User: The target is a FAS1 domain-containing protein from Mucilaginibacter, and the binder is a 70-residue minibinder.

Target sequence: MKKLLFMLFIVTASGGLCAQKSFAQAPVLLSGINDESDYYKFAALVRSAGIEADLKTAGTYTSLAPHNVLFRNMAPEKLDSLQNDKAKLAMVLKAHIIKGKFTKADIIKKLSLGKGKATLTNLLGQPLKLSLGADKALVVTDIKGNKANFLKFDITDPQGVIHGIDNVLMIGK

Starting binder: SSPTLAEVEREARELDRAFKKALGTKEAQAIYLRFPRIQNALKTFGTLEQQMKKINEFRAELEAYIASQQ

Modelled complex:
Amino acid sequence: MKKLLFMLFIVTASGGLCAQKSFAQAPVLLSGINDESDYYKFAALVRSAGIEADLKTAGTYTSLAPHNVLFRNMAPEKLDSLQNDKAKLAMVLKAHIIKGKFTKADIIKKLSLGKGKATLTNLLGQPLKLSLGADKALVVTDIKGNKANFLKFDITDPQGVIHGIDNVLMIGK
Amino acid sequence: SSPTLAEVEREARELDRAFKKALGTKEAQAIYLRFPRIQNALKTFGTLEQQMKKINEFRAELEAYIASQQ
């Protein structure tokens, strides 16, 4: 059974023809990521976590999406804890989301102006520190010291931009 | 005989698919994540020649891993 089936947007209270016409199409969060993407597991979690209001308040945002492999490799107890605690899930997901649109070019410009260092702020109000690693890979470090390298830049999204990363923030320490 | 962007993108996709098909151990998955990380860095700061060279190096690493499983 596909996990996306469980995330179906339910409109049963408005059923019938009027429901189809009267619904402004609620934007599918992170619709730039489809189910064939290497980052679809992150998008699915965001869509099910009940954080739409926070994302709507942010308006335009940048998402740092962990690669699917990272969820597959997660220790079973950590994965169970994340999936079974909606408040914790929402907090972890918001740690990966930054108010404002920061493309690759924007990030590189901020790093250049900051002499190889820059800071962005996630939706939890926490600093995300950007730097260049020894192999010239861009690295983001959260307040718990979790480090993630960027795997892919500039995945298009209607509400901003998505970048792929190689670690799950907030839960590594 | 310098590689083109299209050739690099094709070879990168084919290698990515081969890694995913071989994924079944933590070792294979660890090797796999290094590939997109380094390729992404080279797409930002490197040349198509550097990208193709690295693709060939990762392909050799994957082949060695697969051979070690026999």
């Amino acid at each position: 059974m596909k996990k996306l089936l469980f995330m179906l947007f339910i409109v049963t209270a408005s059923g019938g023809l009027c429901a189809q016409k009267s619904f402004a199409q609620a934007p599918v969060l992170l619709s730039g990521i489809n189910d064939e993407s290497d980052y679809y597991k992150f998008a699915a979690l965001v869509r099910s976590a009940g954080i739409e209001a926070d994302l709507k308040t942010a308006g335009t945002y940048t998402s740092l999406a962990p690669h699917n492999v990272l969820f597959r490799n997660m220790a079973p107890e950590k994965l169970d804890s994340l999936q079974n605690d909606k408040a914790k899930l929402a907090m972890v997901l918001k740690a990966h989301i930054i108010k404002g649109k920061f493309t690759k070019a924007d990030i590189i410009k901020k790093l250049s102006l900051g002499k190889g260092k820059a800071t962005l702020t996630n939706l939890l109000g926490q600093p995300l520190k950007l730097s260049l690693g020894a192999d010239k890979a861009l690295v983001v470090t959260d307040i718990k010291g979790n480090k993630a390298n960027f795997l892919k830049f500039d995945i298009t999204d209607p509400q901003g931009v998505i970048h792929g990363i190689d670690n799950v923030l907030m839960i590594g320490k | 005989s310098s590689p083109t962007l299209a050739e690099v993108e094709r070879e990168a996709r084919e290698l990515d698919r081969a890694f995913k098909k071989a994924l079944g151990t933590k070792e294979a998955q660890a090797i796999y994540l290094r590939f997109p990380r380094i390729q992404n860095a080279l797409k930002t700061f490197g040349t198509l020649e550097q990208q193709m060279k690295k693709i060939n190096e990762f392909r050799a690493e994957l082949e060695a891993y697969i051979a070690s499983q026999q």

Where does the binder sit?

Expert: It lies across a site made largely of target loops, including D38, H67, D135 and F150 to F153, with helix and strand residues such as V69 and A137 alongside. The binder's second helix supplies most contacts, while K20 on its first helix forms a salt bridge with target D38. All structures and effects on binding here are a prediction model's estimates, presumably reasonable but not measured.

User: Call the best design so far the parent. What do the binder mutations K20R and R37Q do together?

Expert: This variant scores far below the parent, which stays. Binder K20 pairs with target D38, and binder R37 pairs with target D135 while touching N149, but the variant cannot be placed reliably. Arginine keeps the charge at 20 and glutamine removes it at 37, so R37Q is the likelier cause, though the pair cannot establish that.

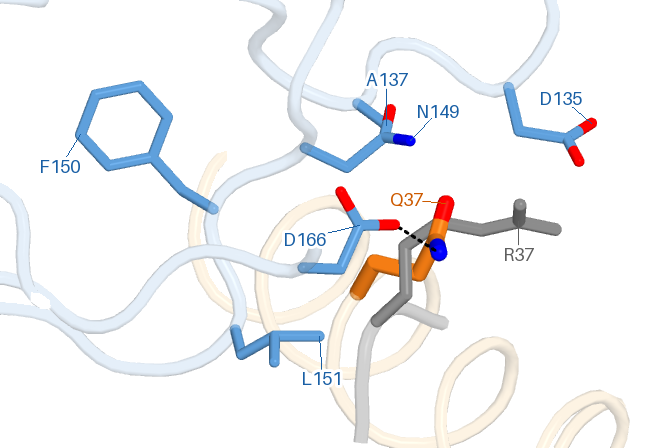
Binder mutation R37Q near target D135 and N149, with the old side chain gray, the new one orange and target residues blue. Here and below, any dashes link polar atoms that lie close in one sampled model; the description keeps to bonds found in a majority of the models.

User: What about R37K?

Expert: It scores above the parent and is carried forward. Lysine at this second-helix position keeps the salt bridge to target D135 and the contact with N149, and also meets A137. Elsewhere, binder F45 loses touch with target L138. The slimmer positive side chain may simply fit this spot better.

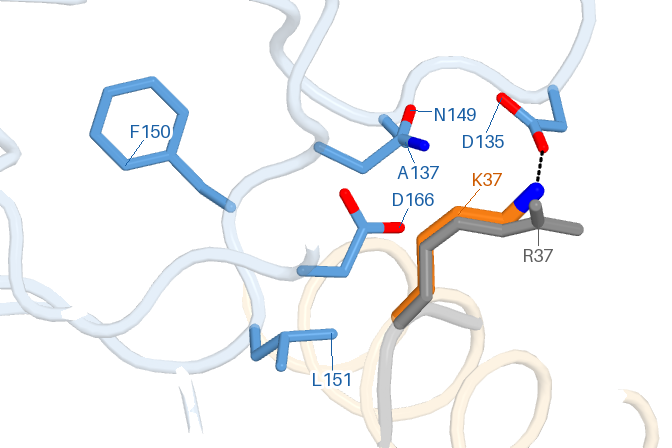
Binder mutation R37K beside target D135, A137 and N149.

User: How do Y32L and A41V fare?

Expert: Together they score far below the parent and are dropped. On the parent's second helix, Y32 hydrogen-bonds to target H67 and rests against H67 and V69, while binder A41 touches target A137. The variant has no dependable predicted placement. Losing the aromatic ring could matter, as could putting a branched valine in the helix.

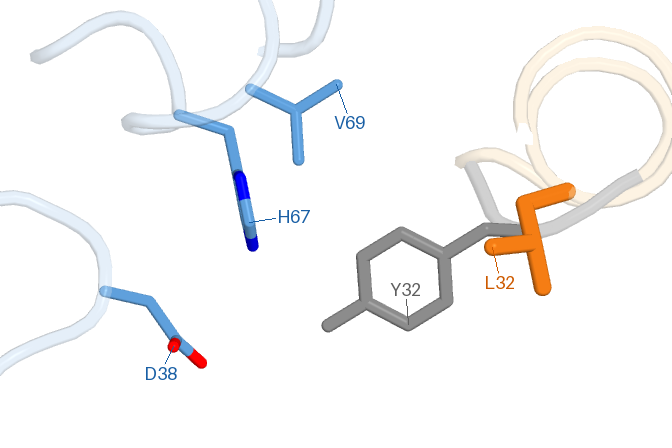
Binder mutation Y32L, overlaid on the earlier design's pose, near target D38, H67 and V69.

User: And A22N?

Expert: This variant scores above the parent and replaces it. Position 22 lies in the loop between the binder's first two helices, and neither alanine nor asparagine holds a consistent contact with the target. The contacts do not explain the gain.

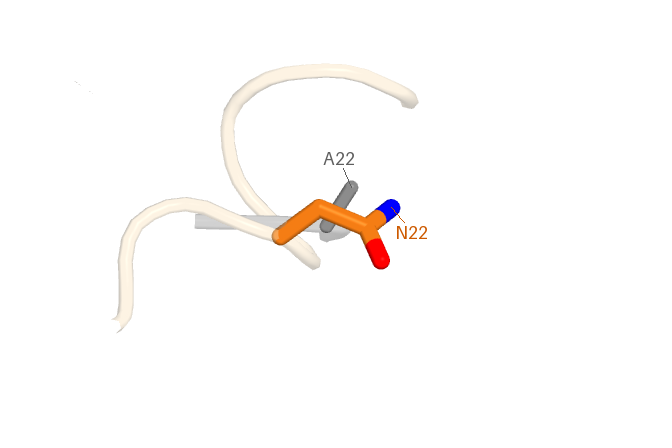
Binder mutation A22N, with no target residue near enough to draw.

User: What happens with P36L and Q39M?

Expert: The pair scores far above the parent, and both mutations are kept. On the second helix, leucine at 36 lies against target L151 as proline did, while position 39 has no lasting target contact before or after. Binder K26 gains a contact with target N73, and binder Y32 loses its hydrogen bond to target H67. Replacing proline plausibly steadies the helix and gives L151 a better hydrophobic partner, but neither mutation can be credited separately.

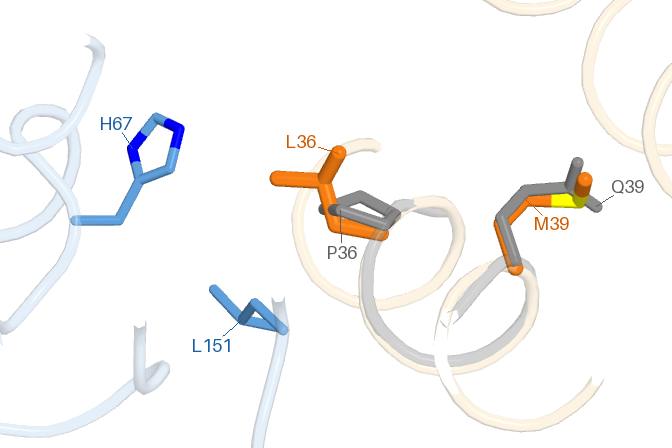
Binder mutations P36L and Q39M, with target H67 and L151.

User: What does A41P do?

Expert: It scores far below the parent, so alanine stays. Proline still touches target A137, and binder N40 gains packing against target F150. However, binder K26, K37 and I38 lose their contacts with target N73, A137 and D135, respectively. Proline cannot donate a backbone hydrogen bond, so it probably distorts the helix that carries the interface.

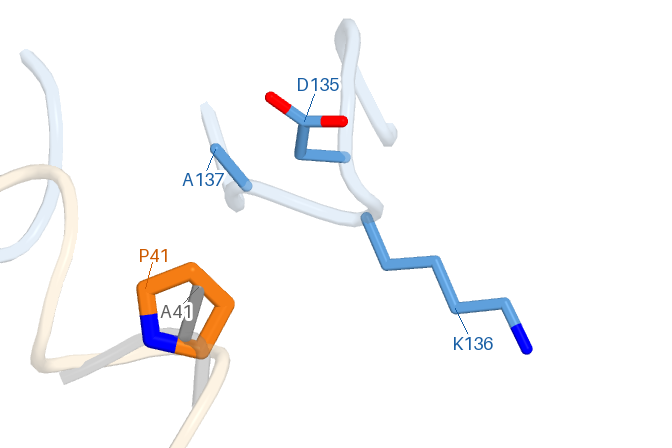
Binder mutation A41P next to target D135, K136 and A137.

User: How about L33K?

Expert: The variant scores far below the parent and is set aside. Binder L33, on the second helix, nestles against target H67 and V69; with lysine there, the prediction settles on no trustworthy arrangement. A likely reason is the cost of burying a charge where a hydrophobic side chain sat.

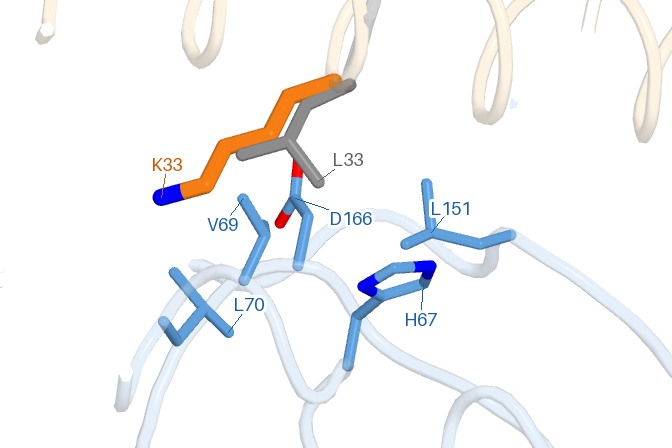
Binder mutation L33K, overlaid on the earlier design's pose, among target H67, V69, L70, L151 and D166.

User: What comes of S1Q with S2N?

Expert: They score about level with the parent, which is retained. These residues form the binder's N-terminal tip and make no regular target contact in either form, so swapping one polar side chain for another there seems to matter little.

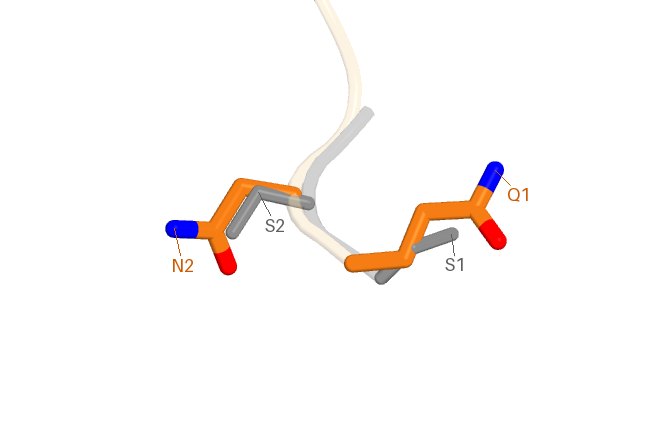
Binder mutations S1Q and S2N, with no target residue close enough to show.

User: And Q29T?

Expert: It scores about the same as the parent and is not adopted. Like glutamine, threonine at this second-helix position touches target V69 and hydrogen-bonds to N73. Around it, binder L33 trades target H67 for L70, binder K26 leaves target N73, and the backbone of binder L23 loses a hydrogen bond to target R72. The smaller polar residue apparently does the same job despite these shifts.

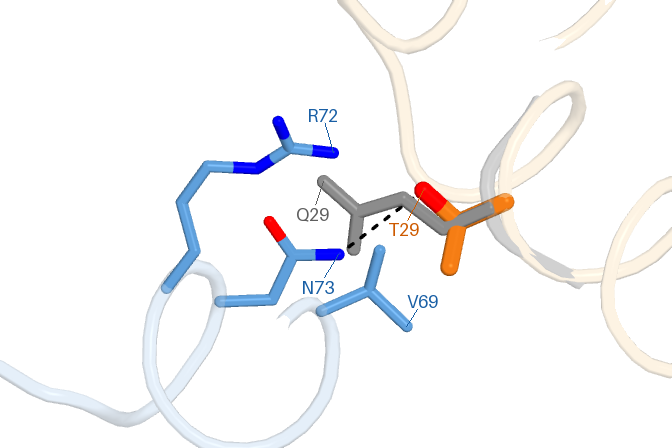
Binder mutation Q29T near target V69, R72 and N73.

User: What do L36F and F45E do together?

Expert: This variant scores far below the parent and is discarded. On the second helix, F36 keeps target L151 and also reaches D38 and H67, whereas E45 gives up the contact F45 made with target L132. Binder L23, L33 and K37 pick up target V69, D166 and L151, respectively, and binder D16 is no longer near the like charge of target D38. But binder K20 loses its salt bridge to D38, and binder K26 loses target N73. Crowding at 36, a charge replacing a hydrophobic contact at 45, or both could be responsible.

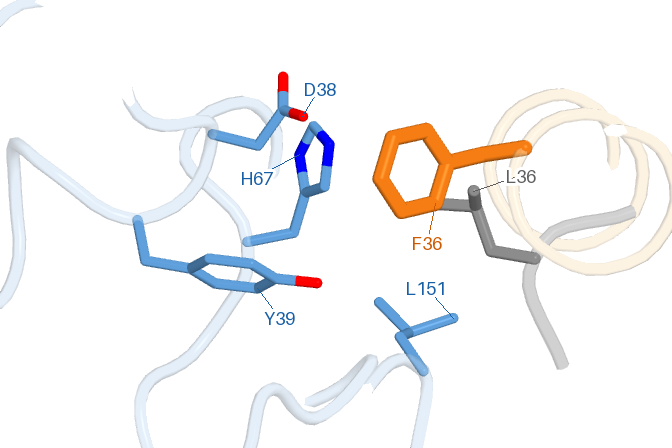
Binder mutation L36F among target D38, Y39, H67 and L151.

User: How does Y32V with T44I compare?

Expert: It scores below the parent, so neither mutation is kept. Valine loses the tyrosine's contact with target H67. Farther along the helix, isoleucine keeps threonine's contact with target K104 and adds I108 and F153. Binder L23 and L33 gain target V69 and L70, respectively, while binder I38 loses target D135. The missing ring may outweigh the added packing, although the two effects are not separated.

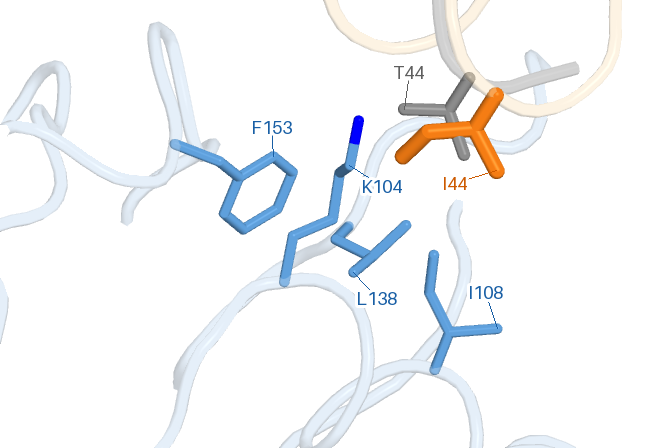
Binder mutation T44I beside target K104, I108, L138 and F153.

User: What about A41I?

Expert: It scores on a par with the parent, which keeps alanine. Isoleucine touches target K136 as well as A137, while binder K37 loses target A137 and binder I38 loses target D135. So there appears to be room for a branched side chain, which points toward Y32L as the trouble in its pairing with A41V, without proving it.

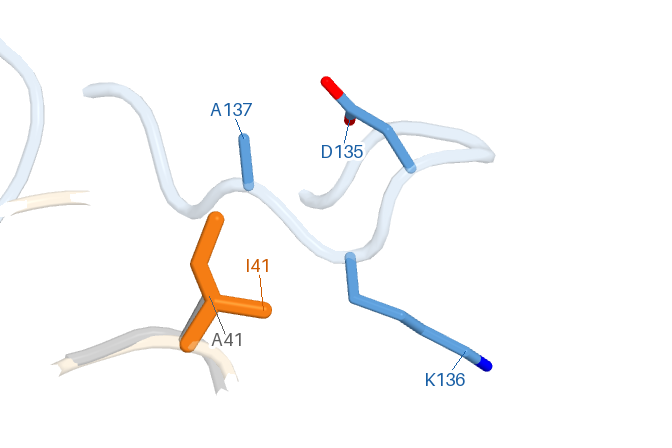
Binder mutation A41I next to target D135, K136 and A137.

User: What happens with N40Y?

Expert: That variant scores far below the parent and is rejected. Binder N40, on the second helix, hydrogen-bonds to the backbone of target F150 and lies against L151, K152 and F153. Tyrosine preserves the packing but loses the hydrogen bond. This suggests that the site needs a short polar group placed precisely against its backbone.

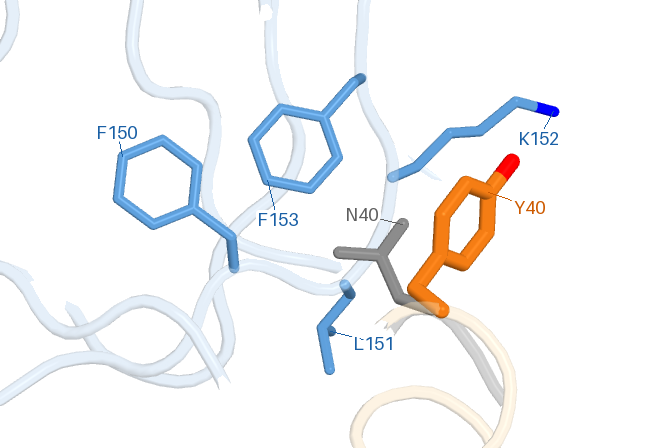
Binder mutation N40Y alongside target F150, L151, K152 and F153.

User: And A41S?

Expert: It scores roughly even with the parent and is not carried forward. Serine exchanges alanine's packing against target A137 for a hydrogen bond to the backbone of target K136. With alanine, isoleucine and serine all tolerated, proline's penalty looks like a matter of backbone shape more than size.

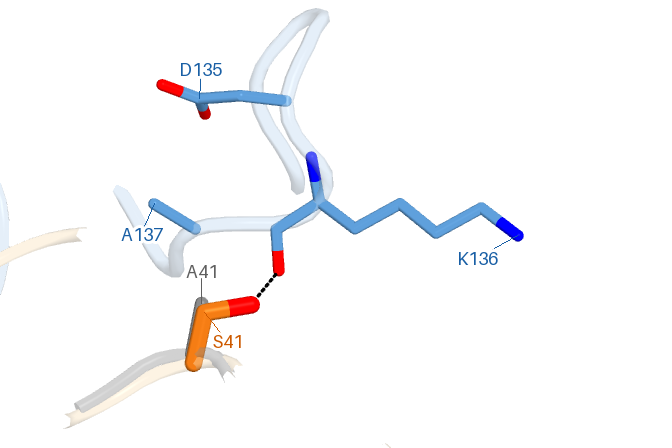
Binder mutation A41S near target D135, K136 and A137.

User: How does K26N fare?

Expert: The variant and the parent score about alike, so lysine remains. Binder K26, early in the second helix, leans on target N73, which asparagine only grazes. That contact appears to contribute little.

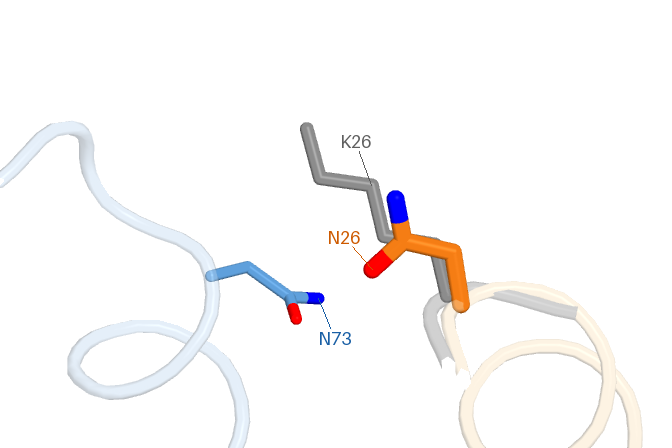
Binder mutation K26N beside target N73.

User: What does K43F do?

Expert: It scores about level, leaving the parent in place. Lysine and phenylalanine at this second-helix position both merely brush target K104. Binder L33 gains target L70 and binder F45 gains target I108, with no evident benefit to predicted binding.

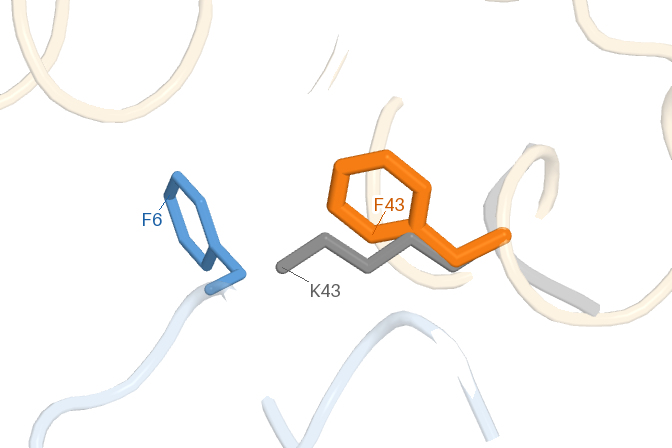
Binder mutation K43F, shown with target F6.

User: What about K20R alone?

Expert: It scores much like the parent and is not kept. Arginine maintains the first helix's salt bridge to target D38, and binder D16 no longer sits close to that like charge. Either positive residue seems to serve, which supports R37Q as the cause of the earlier drop, although the parent has changed since then.

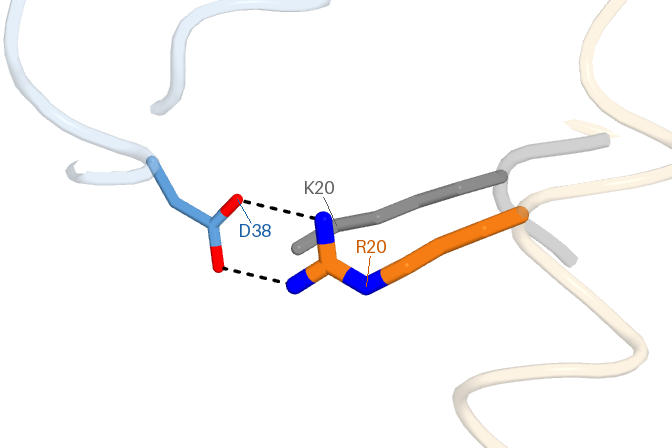
Binder mutation K20R beside target D38.

User: And S2N alone?

Expert: This mutation scores about the same as the parent, which stands. Neither serine nor asparagine near the binder's N-terminus engages the target steadily, in line with the result for S1Q and S2N together.

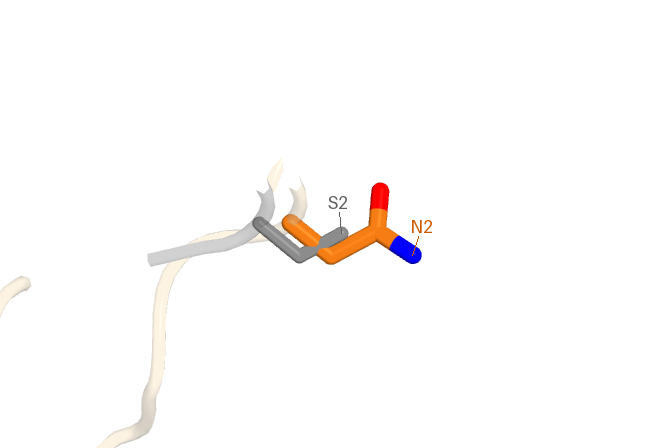
Binder mutation S2N, with no target residue within drawing range.

User: Which design is best overall?

Expert: The one carrying A22N, P36L, R37K and Q39M. It scores far above the starting binder, and its interface is predicted with confidence.

Final binder: SSPTLAEVEREARELDRAFKKNLGTKEAQAIYLRFLKIMNALKTFGTLEQQMKKINEFRAELEAYIASQQ

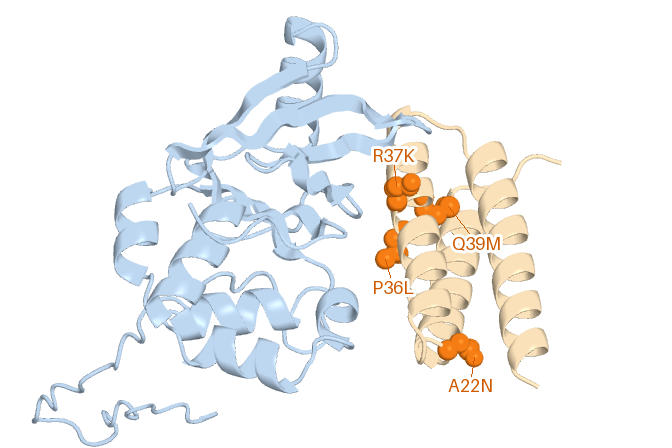
The whole final complex, with the target pale blue, the binder pale orange and side chains that differ from the start as orange spheres.

User: So what does this target want from a binder?

Expert: The predictions favor a proline-free second helix with hydrophobic side chains along the site: binder L33 against target H67 and V69, and L36 against target L151. They probably also favor aromatic Y32 at target H67 and F45 at target L132, though the evidence at 32, 36 and 45 comes only from paired mutations.

Among polar residues, they favor binder N40 for its hydrogen bond to the backbone of target F150, and accept lysine or arginine at 20, opposite target D38. Lysine is preferred at 37, where it rests against target A137 and N149, although its salt bridge to D135 is not among the final design's contacts. Asparagine is preferred to alanine at binder position 22 for reasons the contacts do not show. Binder positions 1, 2, 26, 29 and 43 tolerate the mutations tried, and 41 accepts alanine, serine or isoleucine.

The predictions argue against proline at 41, lysine at 33 and tyrosine at 40. Less certainly, they disfavor removing the charge at 37, losing the ring at 32, or combining a bulkier residue at 36 with an acidic one at 45.